The starting design is a nanobody modelled against the protein component of ribonuclease P from Cytophagales. Its framework, CDR1 and CDR2 lie along a charged target helix, while CDR3 reaches a nearby strand and loop.

Target sequence: MKFGFPVTERLKSKKIIQSLFPKGKDAFVYPIKVKYILHPTPSNTPPQVLFTVPKRTFKRAVDRNAIKRLLKEAYRLNKHLLHDEAGSYKIAYIAFVYIAKEKLPFDTIERKTISVFERLKG

Starting nanobody: EVKLVESGGGLVQPGGSLRLSCAASGFTFSEYDIGWYRQTPGKQRDLVADILFNGKAIYGDSVKGRFTISRDNTKNTVYLQMNSLKPEDTAVYYCAAQKFSGEPVLYWGQGTQVTVSS

Residues are numbered sequentially along each chain. All structures and effects on binding are a prediction model's presumably sensible guesses, with none measured. Each mutant is compared with the template, the best design so far.

Problem: What does D50P do in CDR2?

Solution: It is predicted to be severely damaging. Binder Asp50 forms a salt bridge with target Lys112. Proline removes the charge and may strain the backbone, and the model finds no reliable binding position.

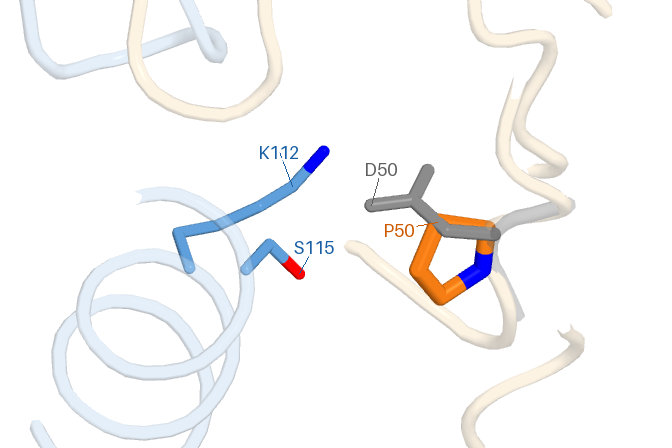
D50P is overlaid on the template's pose near target Lys112 and Ser115, with the old side chain gray, the new orange and the target blue. Here and below, any dashes link polar atoms that lie close in one sampled model; the text counts only contacts that most of the models share.

Problem: How does D50S fare at the same position?

Solution: Predicted affinity decreases sharply, and placement is again uncertain. Serine is polar but short and neutral, so it probably cannot replace the carboxylate facing target Lys112.

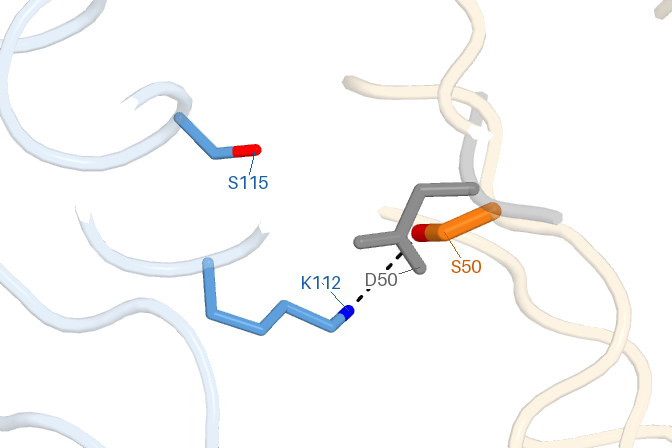
D50S appears beside target Lys112 and Ser115.

Problem: What follows from I58N in CDR2?

Solution: This mutant comes out behind in the prediction. Binder Ile58 rests against target Arg111, whereas the asparagine mutant docks unconvincingly. An amide may suit arginine's hydrocarbon stem poorly.

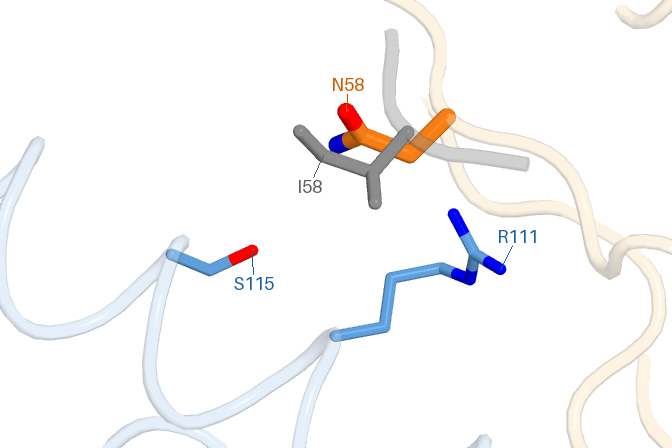
I58N is shown with target Arg111 and Ser115.

Problem: What happens when D50Y puts a ring in CDR2?

Solution: Predicted affinity decreases, and no dependable pose emerges. Tyrosine costs less than proline or serine, but all three forfeit the salt bridge to target Lys112, suggesting that the charge matters.

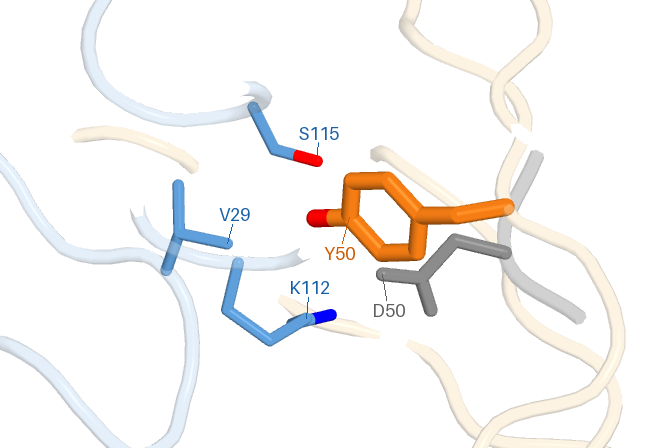
Target Val29, Lys112 and Ser115 accompany D50Y.

Problem: How does L106Y in CDR3 compare?

Solution: It is predicted to be tolerated, without benefit, so leucine stays. Binder Leu106 lies against target Tyr30, and tyrosine also reaches target Phe28. Elsewhere, binder Asp46 gains a hydrogen bond to target Thr108 but nears the like-charged target Asp107, so gains and costs may cancel.

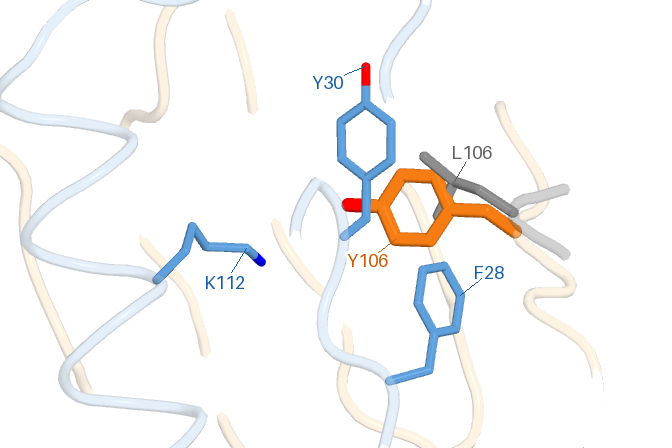
L106Y is drawn with target Phe28, Tyr30 and Lys112.

Problem: What is the effect of K99L in CDR3?

Solution: The mutant is far inferior by the score and cannot be placed with confidence. Binder Lys99 only grazes target Phe28, so its contacts do not explain the loss.

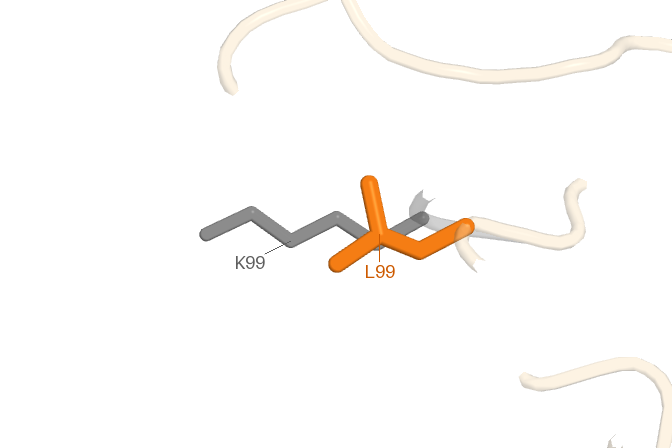
K99L is overlaid on the template's pose, with no target residue near enough to draw.

Problem: What does V105R, a charge added to CDR3, do?

Solution: Predicted affinity holds about level, and valine stays. Either side chain merely brushes target Phe28, which may leave the charge little to do.

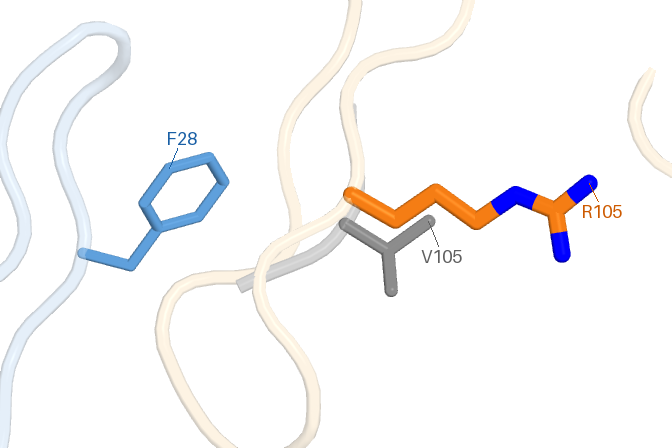
V105R appears near target Phe28.

Problem: Where does I58L in CDR2 rank?

Solution: It comes out far ahead in the prediction and becomes the template. Leucine keeps the contact with target Arg111 and adds target Ile114, suggesting that its branching fits the helix better. The binder backbone gains hydrogen bonds from Leu47 and Val48 to target Arg111, and from Glu31 to target Arg119. Meanwhile, binder Asp61 loses its salt bridge to that same Arg111, and binder Leu47 its bond to target Thr108.

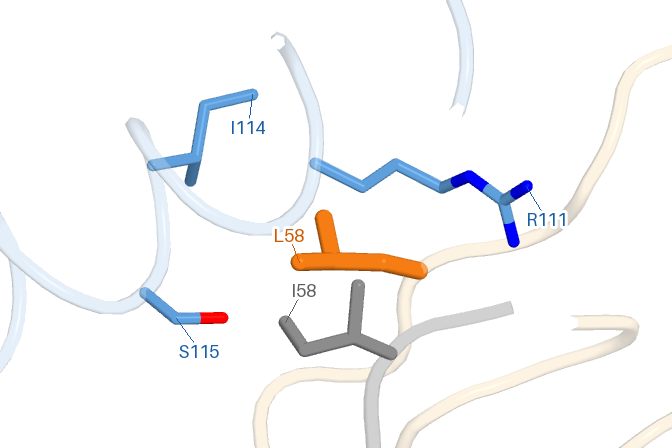
I58L is shown with target Arg111, Ile114 and Ser115.

Problem: How does F53I in CDR2 fare?

Solution: The swap is predicted to be damaging. Binder Phe53 covers target Glu118 and Arg119, while isoleucine reaches only the arginine. The three newly gained backbone hydrogen bonds also vanish, so the broad ring may help seat the binder.

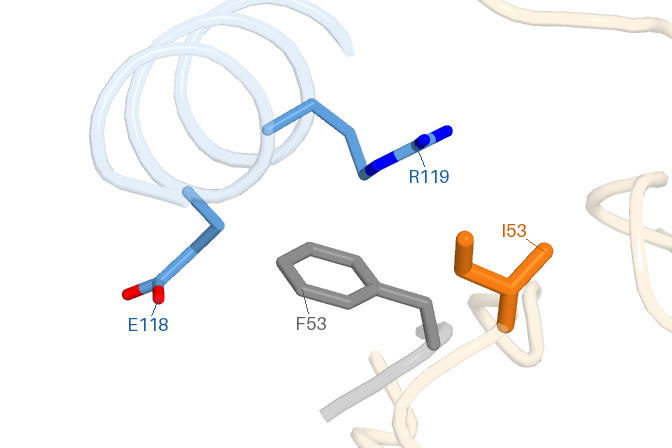
Target Glu118 and Arg119 accompany F53I.

Problem: What comes of P104L in CDR3?

Solution: Predicted affinity increases, and the swap joins I58L in the template. Proline contacts target Phe28, whereas leucine also reaches target Tyr30 and Ile99. Binder Phe100 picks up target Val34 as well, so fuller hydrophobic packing is a plausible cause.

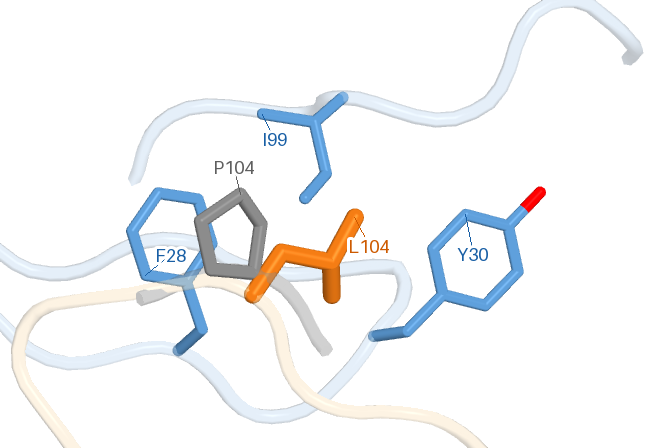
P104L is drawn with target Phe28, Tyr30 and Ile99.

Problem: What happens with K56R in CDR2?

Solution: It falls far behind in the prediction. Both side chains lie against target Glu118 and form a salt bridge with it. Binder Phe100 loses contact with target Val34, but that hardly explains so large a drop.

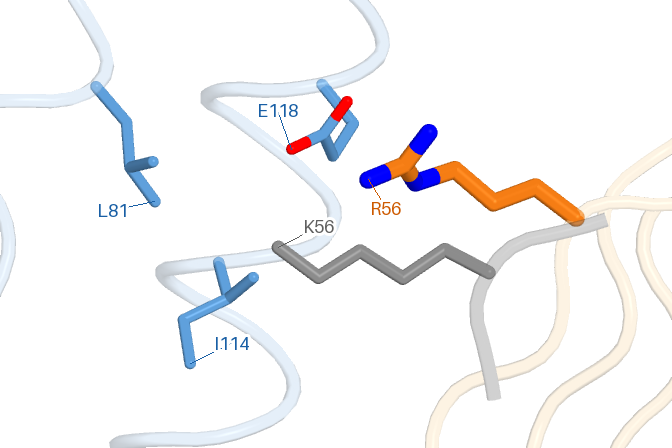
K56R appears with target Leu81, Ile114 and Glu118.

Problem: How does G102P in CDR3 compare?

Solution: It is superior by the score and enters the template. Like glycine, proline only skims target Asp26, Ala27 and Phe28. No new contact explains the gain, though proline may steady a useful loop shape.

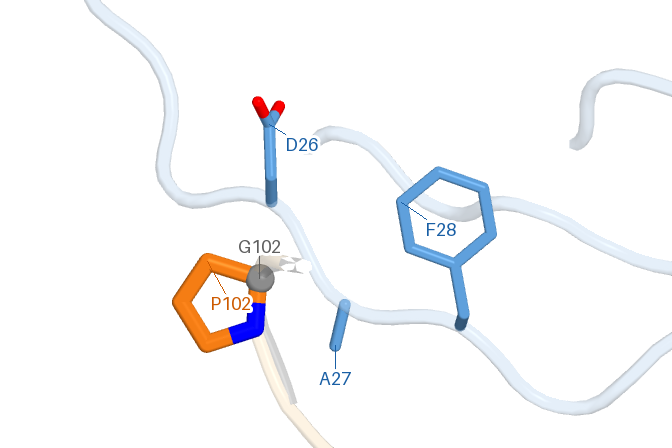
G102P is shown beside target Asp26, Ala27 and Phe28.

Problem: What does L106M do in CDR3?

Solution: It is predicted to be neutral and is not kept. Methionine makes lighter contact with target Tyr30 than leucine does, so close packing here seems to matter little.

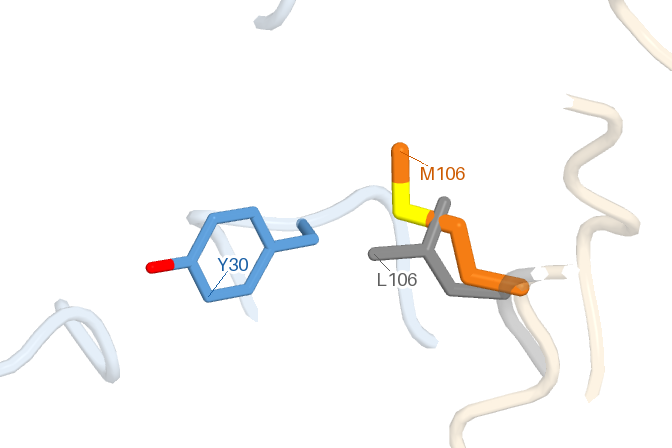
L106M appears near target Tyr30.

Problem: What follows from Q98V in CDR3?

Solution: Predicted affinity decreases steeply. Binder Gln98 nestles against target Val29 and Tyr30 and hydrogen bonds to the latter's backbone. Valine's side chain cannot make that bond, and the binder adopts a different pose, suggesting that glutamine acts as an anchor.

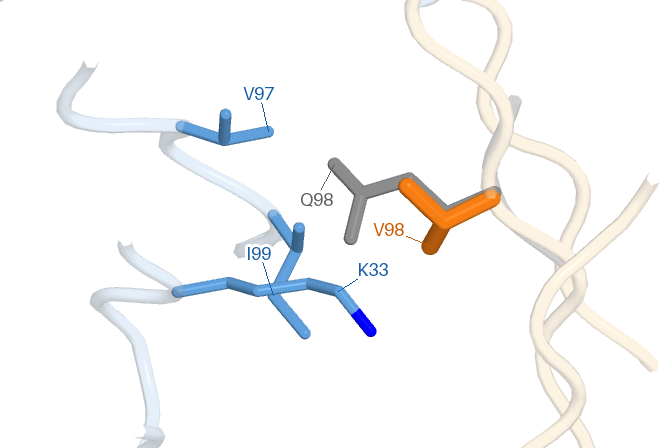
Q98V is shown with target Lys33, Val97 and Ile99, the old binder overlaid on the new pose.

Problem: Where does P102L in CDR3 rank?

Solution: It is inferior by the score. Leucine makes fuller contact with target Asp26 than proline does, so loop shape probably counts for more than contact here.

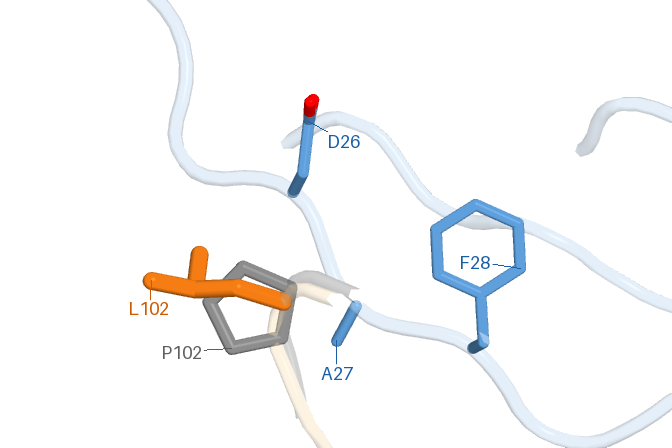
Target Asp26, Ala27 and Phe28 accompany P102L.

Problem: What is the effect of L104M in CDR3?

Solution: The prediction is roughly a tie, and leucine stays. In this template, binder Leu104 rests only on target Phe28, while methionine adds target Tyr30. Either hydrophobic chain appears adequate.

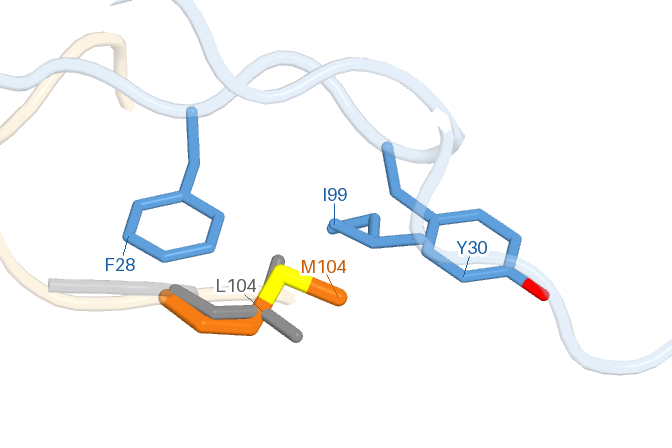
L104M is drawn with target Phe28, Tyr30 and Ile99.

Problem: How does E103W in CDR3 fare?

Solution: Predicted affinity is essentially unchanged, and the template stands. Glutamate and tryptophan both scarcely reach target Phe28, so the ring probably finds little to cover.

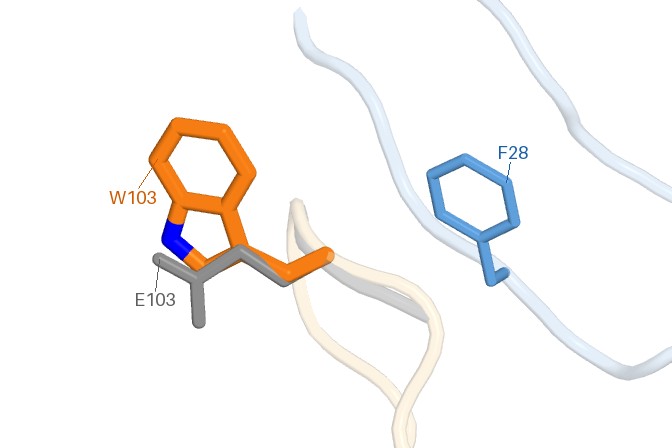
E103W appears near target Phe28.

The best design overall is I58L+G102P+P104L, which comes out far ahead of the start in the prediction and has a confidently modelled interface.

Final nanobody: EVKLVESGGGLVQPGGSLRLSCAASGFTFSEYDIGWYRQTPGKQRDLVADILFNGKALYGDSVKGRFTISRDNTKNTVYLQMNSLKPEDTAVYYCAAQKFSPELVLYWGQGTQVTVSS

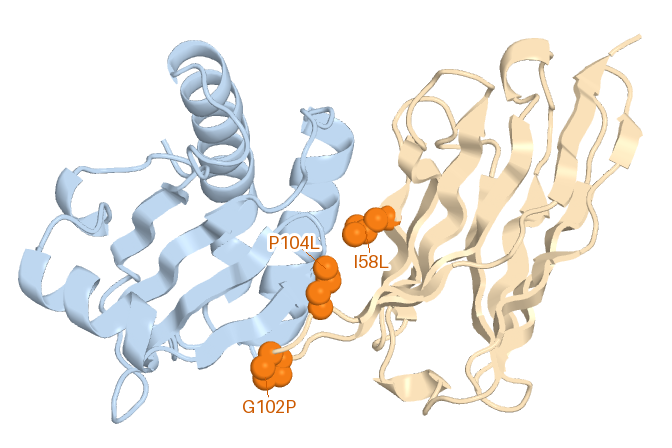
The final complex shows the target in pale blue and the binder in pale orange, with the I58L+G102P+P104L side chains as orange spheres.

Along the target helix, the predictions favor matched charges beside well-fitted hydrophobic groups. Binder Asp50 and Asp33 pair with target Lys112 and Arg119 respectively, and binder Lys56 with target Glu118. Leucine suits binder position 58, against target Arg111 and Ile114, and an aromatic ring suits position 53, across target Glu118 and Arg119.

In CDR3, they favor Gln98 bonded to the backbone of target Tyr30, proline at 102, and leucine or methionine at 104 against target Phe28. Binder Phe100 fills a largely hydrophobic patch, though no swap tests it. Binder positions 103, 105 and 106 tolerate the swaps tried.

The predictions argue against removing the binder's acid at 50, putting an amide at 58, shrinking Phe53 or giving up Gln98. They also favor keeping binder Lys56 and Lys99, where even a conservative or seemingly peripheral swap carries a large computed cost.